# Reading the interface of a minibinder for a VRR-NUC protein

The target was a bacterial VRR-NUC domain-containing protein.

Target sequence: MNDMAHLDSLTSGDLHEEPIFLVRGPTAIPKSPEIVRQQQFRNLMRAAAPSVMVFANANAGKRNPLLARKEGIRGGVFDMTVAWSERCIAFVEMKGFDKRGHAGELQQNQIDWGNSMHRLGFPVACFFDPVEAIDWLREVGCPIRNMR

Starting binder sequence: MSDDDEPLVFEGEDPETGEEVTVEATIRDGRVTFRLSNPADADFRRRFRPVLRALARLLRRLAR

Modelled complex:
């Protein structure tokens, strides 16, 4: 039990899948960090989507029961879970730029995790732009108000 | 010292009030139970019961 996270990391395969979920490229101006873009996304959802919960995975970096024993995937859980009705959950990863101005990249464990959720039928996507994430969530049925 | 099931923790904000909400989920024998950071807030549970059911359904699917 104590080494489940360690065991999962040891079972990473030699074959590297590509994302089978939507990935939008970086937006460079301004080159804001991931945490800023995440907060912008949360602020927009709070203002425009009062019936939608946006959750952060507080177990990041710890043993995560969602991944540990069934999928063999560790540490790749997307940062945000968006839920709005009994059968509607979407997973969103937000990326930004580091201190050197380099665009963040999906790590292989995030690709593996996102692909697993996509295969299960959940909407899954990765964005740099919070507005693009909002537009995509509307397309998959998330009840986000038109903010006039 | 416990290495048993640690709850899965979802952190969010109540979009109506802006207050932080922590949802702790425990899975045992196919049953999902939730603890919320404000257990006296029946209004939040009522408004977001469908969301809690969605999380329970997700967790049961992933535990299989």
């Amino acid at each position: 039990m104590n080494d489940m996270a360690h065991l999962d990391s040891l079972t990473s395969g030699d074959l590297h899948e590509e994302p089978i979920f939507l990935v939008r490229g970086p937006t460079a101006i301004p080159k804001s960090p991931e945490i800023v873009r995440q907060q912008q996304f949360r602020n927009l959802m709070r203002a425009a989507a009062p019936s939608v919960m946006v959750f952060a995975n507080a177990n990041a970096g710890k043993r995560n029961p969602l991944l540990a024993r069934k999928e063999g995937i560790r540490g790749g859980v997307f940062d945000m879970t968006v839920a709005w009705s009994e059968r509607c959950i979407a997973f969103v990863e937000m990326k930004g730029f580091d201190k050197r101005g380099h665009a963040g990249e999906l790590q292989q464990n995030q690709i593996d995790w996102g692909n697993s959720m996509h295969r299960l039928g959940f909407p899954v996507a990765c964005f740099f732009d919070p507005v693009e994430a909002i537009d995509w969530l509307r397309e998959v049925g998330c009840p986000i108000r038109n903010m006039r | 010292m416990s290495d048993d099931d640690e709850p899965l923790v979802f952190e969010g904000e109540d979009p109506e009030t802006g207050e932080e909400v922590t949802v702790e989920a425990t899975i045992r024998d196919g049953r999902v139970t939730f603890r919320l950071s404000n257990p006296a807030d029946a209004d939040f549970r009522r408004r977001f019961r469908p969301v809690l059911r969605a999380l329970a359904r997700l967790l049961r699917r992933l535990a299989r």

Every structure and outcome described here was a computed prediction, with no binding experiment to back it.

## 1. Phe48Leu

The change Phe48Leu, in the binder's helix, scored far below the starting design. Phe48 had rested against target Ser51, Val52 and Met53, where a loop ran into a strand. With leucine there, the binder could not be placed reliably on the target. Leucine is also hydrophobic, so the loss suggested that this patch needed the reach or flat face of the ring. The starting sequence remained the working design.

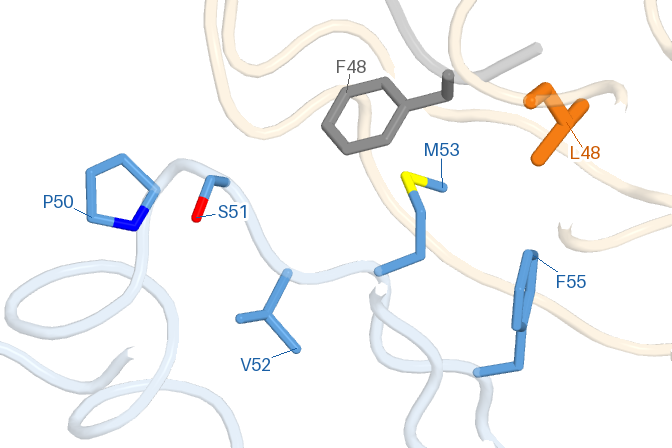
Binder change Phe48Leu beside target Ser51, Val52 and Met53, with the old side chain gray, the new one orange and target residues blue. Here and below, any dashes link polar atoms that lie close in one sampled model; the text follows the consensus of the predictions, so the two can differ.

## 2. Leu8Val/Glu13Asp/Val51Ala/Arg61Phe

This mutant ranked worse than the working design and was dropped. In the binder's helix, Val51 had touched target Met53, Phe55, Ala83 and Trp84, whereas alanine reached only Met53 and Ala83. Binder Phe61 lay against target Leu120 but lacked arginine's hydrogen bond to that residue's backbone.

On the binder's first strand, Val8 added target Asn64 to its contact with Leu66, and Asp13 formed salt bridges to target Arg42 as well as Arg46. The losses along the helix may have outweighed these gains.

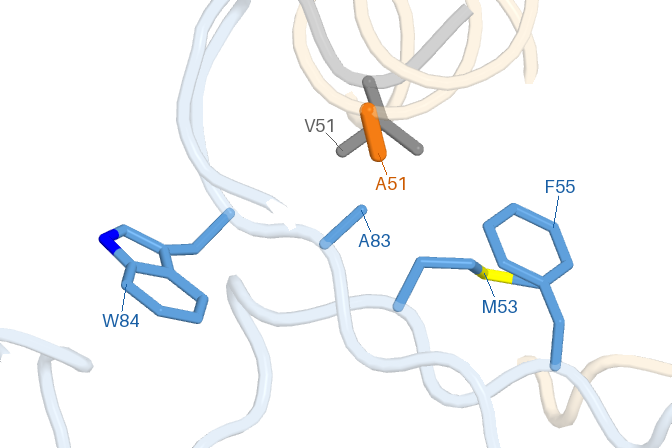
Binder change Val51Ala with target Met53, Phe55, Ala83 and Trp84.

## 3. Val9Ile/Arg53Lys/Leu55Ile/Leu58Phe

The predicted effect of these changes was positive, and the mutant became the working design. In the binder's helix, Phe58 kept leucine's contacts with target Ile89, Phe91 and Phe122 and also reached Met117, plausibly filling this hydrophobic patch better. Binder Lys53 formed a salt bridge with target Glu86, which arginine had only leaned on, while Ile55 stayed against target Phe55.

On the first strand, binder Ile9 gained a main-chain hydrogen bond with target Ala58. Binder Ala54 gained another with target Glu86, though it lost touch with Ile89. The credit belonged to the four changes as a group.

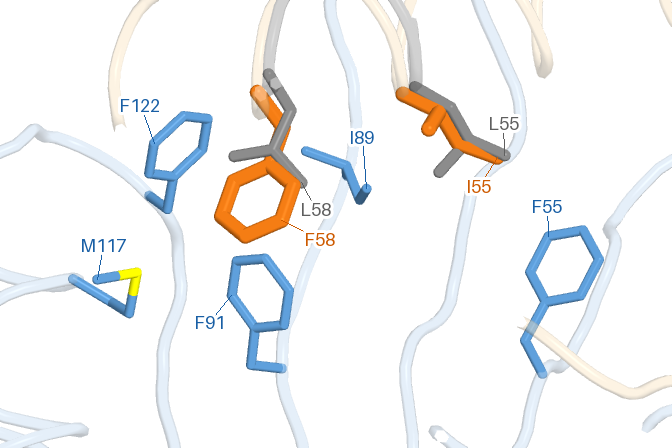
Binder changes Leu55Ile/Leu58Phe with target Phe55, Ile89, Phe91, Met117 and Phe122.

## 4. Phe58Trp

Phe58Trp scored about level with the working design and was not kept. The larger ring preserved the helix's contacts with target Ile89, Phe91, Met117 and Phe122 and extended to Trp113, while binder Phe10 lost target Thr81. The patch apparently had room for a bigger aromatic group, without any net reward.

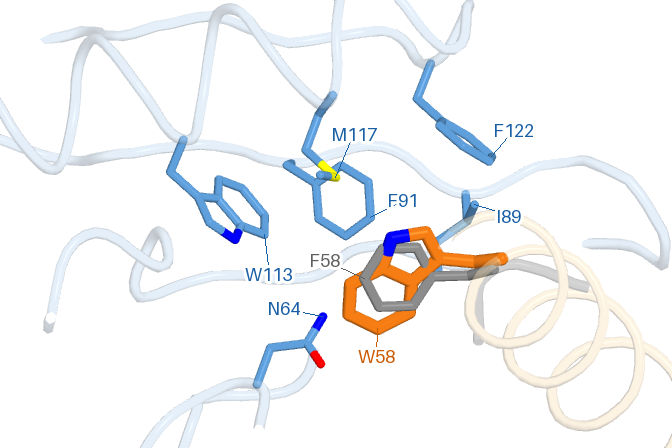
Binder change Phe58Trp among target Ile89, Phe91, Trp113, Met117 and Phe122.

## 5. Arg64Leu

The predicted effect of Arg64Leu, at the binder's C-terminus, was neutral. Arginine had only grazed target Lys70, and leucine made a hydrogen bond to it through the backbone. Such a bond needs no particular side chain and was probably worth little at a mobile chain end. The working design retained arginine.

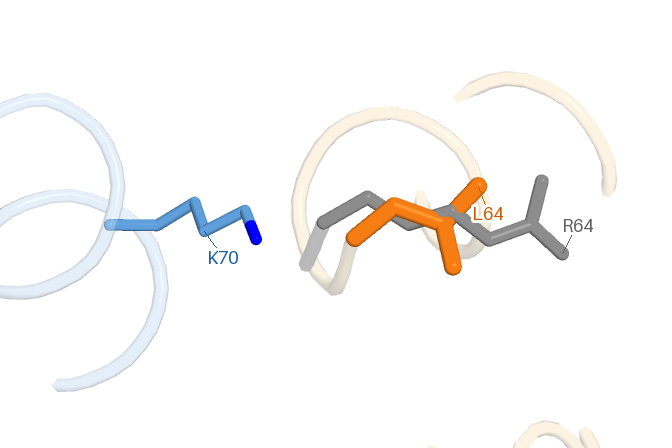
Binder change Arg64Leu near target Lys70.

## 6. Glu11Thr/Val23Ile/Lys53Glu/Ile55Val

In silico, this mutant underperformed the working design by a wide margin and was set aside. Binder Glu11 had paired its backbone with target Ala56 and touched Ala58. Binder Val23, on the second strand, and Ile55, in the helix, had both met target Phe55.

No dependable complex emerged for the mutant. Replacing binder Lys53 with glutamate would have put a negative charge beside its former salt-bridge partner, target Glu86. Repulsion was therefore a reasonable suspect, although the other changes could also have been responsible.

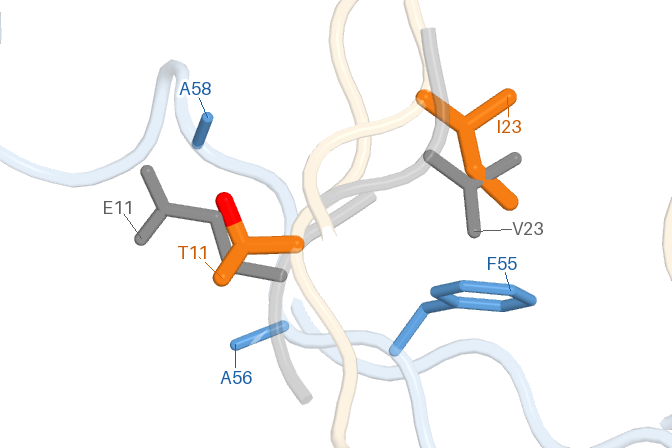
Binder changes Glu11Thr/Val23Ile with target Phe55, Ala56 and Ala58.

## 7. Asp4Ala/Glu6Phe/Asp14Pro/Val23Ile

These changes ranked far worse than the working design, and none was adopted. In the binder's N-terminal loop, Glu6 had lain against target Arg63 with a backbone hydrogen bond to Asn64. Binder Asp4 and Asp14 had merely brushed target Pro65 and Met53, respectively, and Val23 had touched target Phe55.

The mutant's position was too uncertain to assign new contacts. Proline lacks an amide hydrogen and restricts the backbone, so Pro14 may have distorted the binder's first strand, but it was not tested alone.

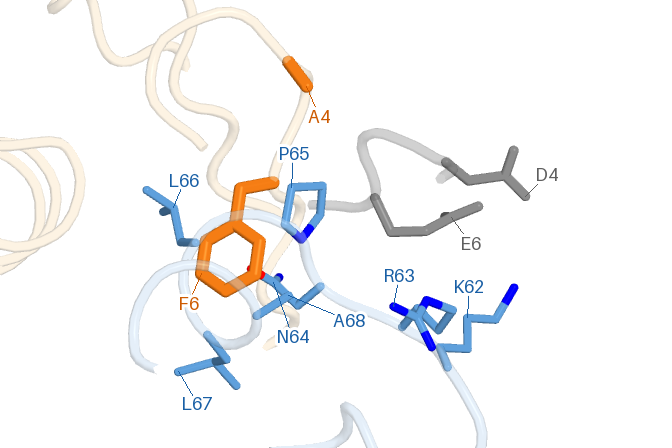
Binder changes Asp4Ala/Glu6Phe, laid onto the earlier design's pose, near target Arg63, Asn64, Pro65 and Leu66.

## 8. Gly12Pro/Ile27Leu/Lys53Arg/Arg61Thr

The predicted effect was strongly negative, so the working design stood. Binder Gly12 had sat lightly against target Val54 and Phe55, and Ile27 against target Leu66. Binder Lys53 had supplied the salt bridge to target Glu86, and Arg61 had reached target Phe122 and the backbone of Leu120.

The mutant had no credible docked arrangement. A proline next to binder Glu11 could have upset backbone pairing with the target, and threonine was probably too short to stand in for Arg61.

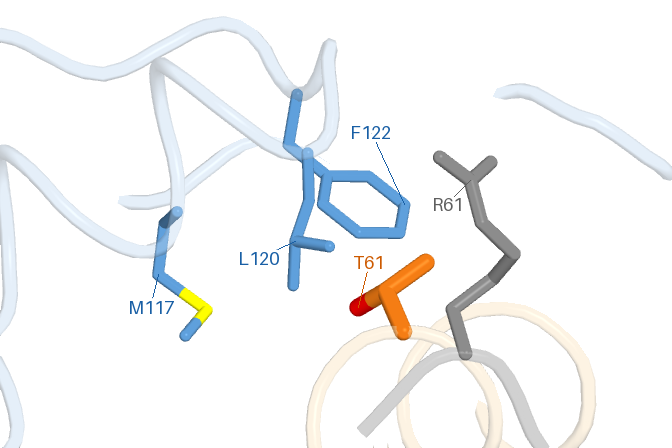
Binder change Arg61Thr, laid onto the earlier design's pose, with target Met117, Leu120 and Phe122.

## 9. Glu13Asp

On its own, Glu13Asp ranked about the same as the working design and was not carried forward. Shortening this first-strand side chain removed the salt bridge to target Arg46 and left only faint contact with Met53 and Val54. Meanwhile, binder Phe48 picked up target Ser51. The salt bridge seemed dispensable, as ion pairs often are when water competes for the charges.

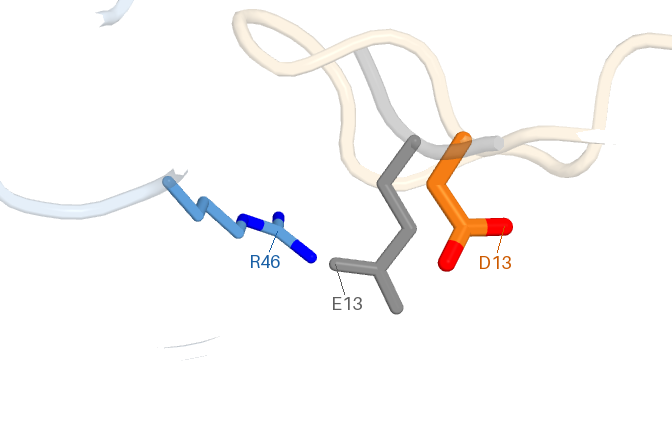
Binder change Glu13Asp with target Arg46.

## 10. Asp14Glu/Pro50Leu/Val51Ile/Phe58Thr

This combination scored far below the working design and was discarded. Binder Asp14 had hardly engaged the target, but the three helix residues had. Pro50 had met target Ser85, Val51 had nestled among target Met53, Phe55, Ala83 and Trp84, and Phe58 had covered the patch around target Phe91.

No trustworthy placement remained. Small, polar threonine was unlikely to replace the ring, and isoleucine may have crowded valine's site, though these effects could not be separated.

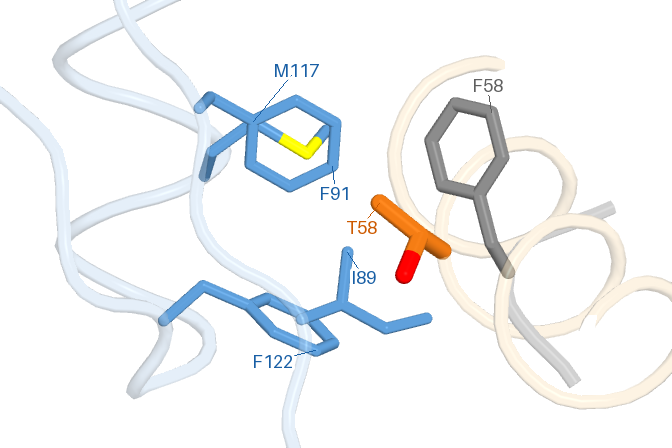
Binder change Phe58Thr with target Ile89, Phe91, Met117 and Phe122.

## 11. Pro15His

Pro15His, in the loop after the binder's first strand, underperformed the working design in silico. Proline had touched target Pro50. Histidine kept that contact, added target Met45 and Arg46, and hydrogen-bonded to the backbone of target Ala49 and Val52. These richer contacts did not explain the decline. Proline's rigidity may have helped to shape the loop, and it stayed in the working design.

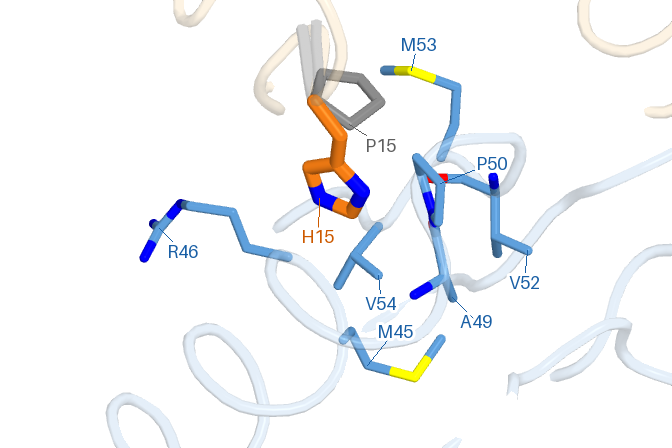
Binder change Pro15His with target Met45, Arg46, Ala49, Pro50 and Val52.

## 12. Phe58Tyr

With Phe58Tyr the binder ranked worse, so phenylalanine was retained. Tyrosine still met target Ile89, Phe91 and Phe122 but lost Met117. Because the larger tryptophan had been tolerated at this helix position, size alone was an unlikely cause. More plausibly, the hydroxyl at the ring's tip sat poorly in the hydrophobic patch.

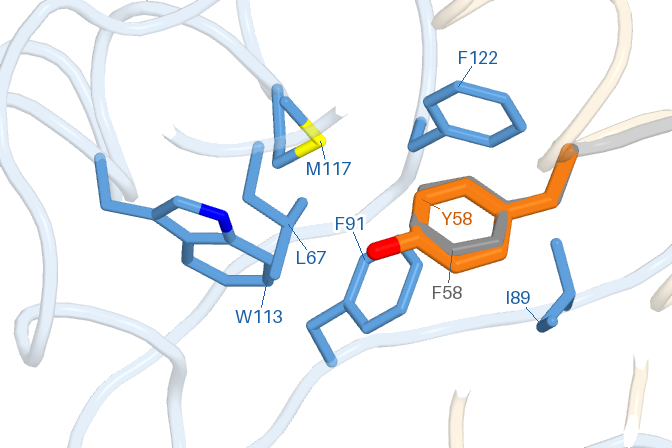
Binder change Phe58Tyr among target Ile89, Phe91, Trp113, Met117 and Phe122.

## 13. Ala40His

The Ala40His mutant outperformed the working design in silico and replaced it. Neither alanine nor histidine made lasting contact with the target from this binder loop. The only contact gained was between binder Phe48 and target Ser51, which had also appeared with Glu13Asp and Phe58Tyr without an improvement. An indirect effect on the loop or the nearby helix was possible, but the contacts left the gain unexplained.

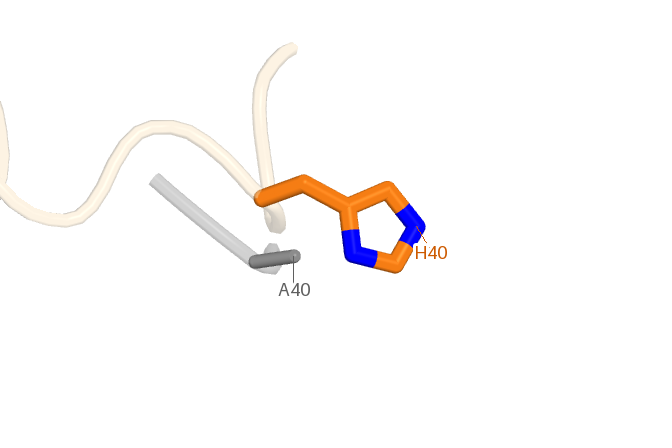
Binder change Ala40His, with no target residue close enough to be drawn.

## 14. Asp3Arg/Phe10Tyr/Glu11Ile/Leu62Met

Against the new working design, these changes had a large negative predicted effect and were rejected. The binder shifted on the target. Its residue 10 left target Phe55 and Thr81 for Asn43 and Leu44, and residue 11 traded its backbone pairing with target Ala56 for a glancing contact with Asn43.

Binder residue 3 moved from target Pro65 to Arg145, and residue 62 from target Met117 to Asp135, Arg138 and Met147. The new contacts apparently could not make up for the original interface, and no single change could be blamed for the shift.

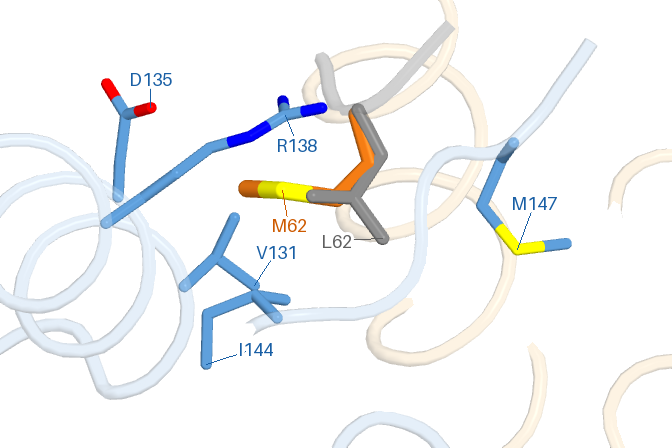
Binder change Leu62Met, with the old binder laid onto the new pose, near target Asp135, Arg138 and Met147.

## 15. Glu6Asp/Phe10Met/Glu11Arg/Ala54Leu

This mutant ranked far worse, leaving the working design as it was. Binder Glu6 had touched target Arg63, and Phe10 had lain across target Phe55 and Thr81. Binder Glu11 and Ala54 had made main-chain hydrogen bonds with target Ala56 and Glu86, respectively.

The mutant could not be positioned with any certainty. Possible causes included the loss of the ring at binder position 10, the reversed charge at 11, and leucine's bulk at 54, where the two backbones had come close.

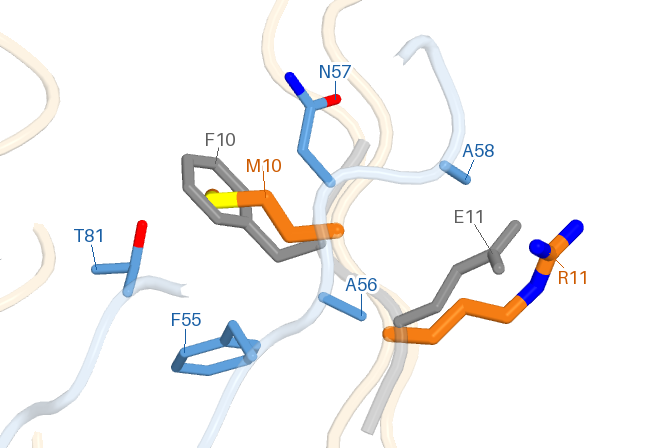
Binder changes Phe10Met/Glu11Arg with target Phe55, Ala56, Ala58 and Thr81.

## 16. Glu11Leu

Glu11Leu alone scored far below the working design and was not kept. Leucine preserved the first strand's backbone bond to target Ala56 and added contact with Ala58. Farther away, binder Phe48 lost target Ser51, and binder Lys53 lost its salt bridge to target Glu86.

The local contacts did not account for so large a drop, though the distant losses hinted at a subtly altered fit. Glu11 had also been replaced in mutants 6, 14 and 15, which may have contributed to their poor rankings.

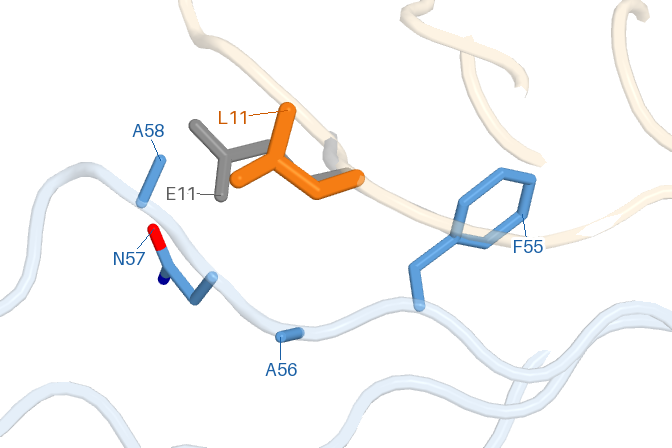
Binder change Glu11Leu with target Phe55, Ala56, Asn57 and Ala58.

## The final design and what the predictions favored

The best design overall was mutant 13, which carried Val9Ile/Ala40His/Arg53Lys/Leu55Ile/Leu58Phe relative to the start. It ranked better than the starting design, and its interface was predicted with confidence.

Final binder sequence: MSDDDEPLIFEGEDPETGEEVTVEATIRDGRVTFRLSNPHDADFRRRFRPVLKAIARFLRRLAR

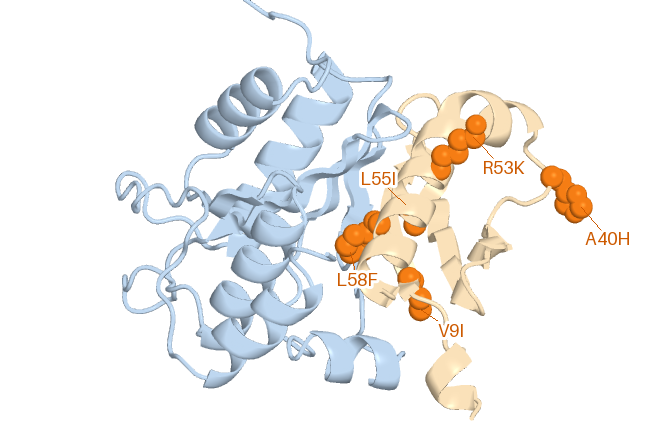
The whole final complex, with the target pale blue, the binder pale orange and the side chains that differ from the start as orange spheres.

The predictions favored a binder that paired its first strand with the target's backbone at Ala56 and laid a helix over the neighboring hydrophobic surface. The clearest preferences were for binder Phe48, against target Met53, and for glutamate at binder position 11. At binder position 58, phenylalanine or tryptophan suited the patch formed by target Ile89, Phe91, Met117 and Phe122.

Other preferences rested on combined changes and were less certain. Nonpolar binder residues Phe10, Val23, Val51 and Ile55 gathered around target Phe55. The binder's positive Lys53 and small Ala54 complemented target Glu86, and its long Arg61 reached the backbone of target Leu120. Away from the interface, a single change favored binder His40 for unclear reasons.

The predictions argued against leucine at binder positions 11 or 48, tyrosine at 58 and histidine in place of Pro15. More tentatively, they disfavored proline in the first strand, alanine at 51, a negative charge at 53 and a small polar residue at 58. Extra contacts alone were a poor guide to which design would rank better.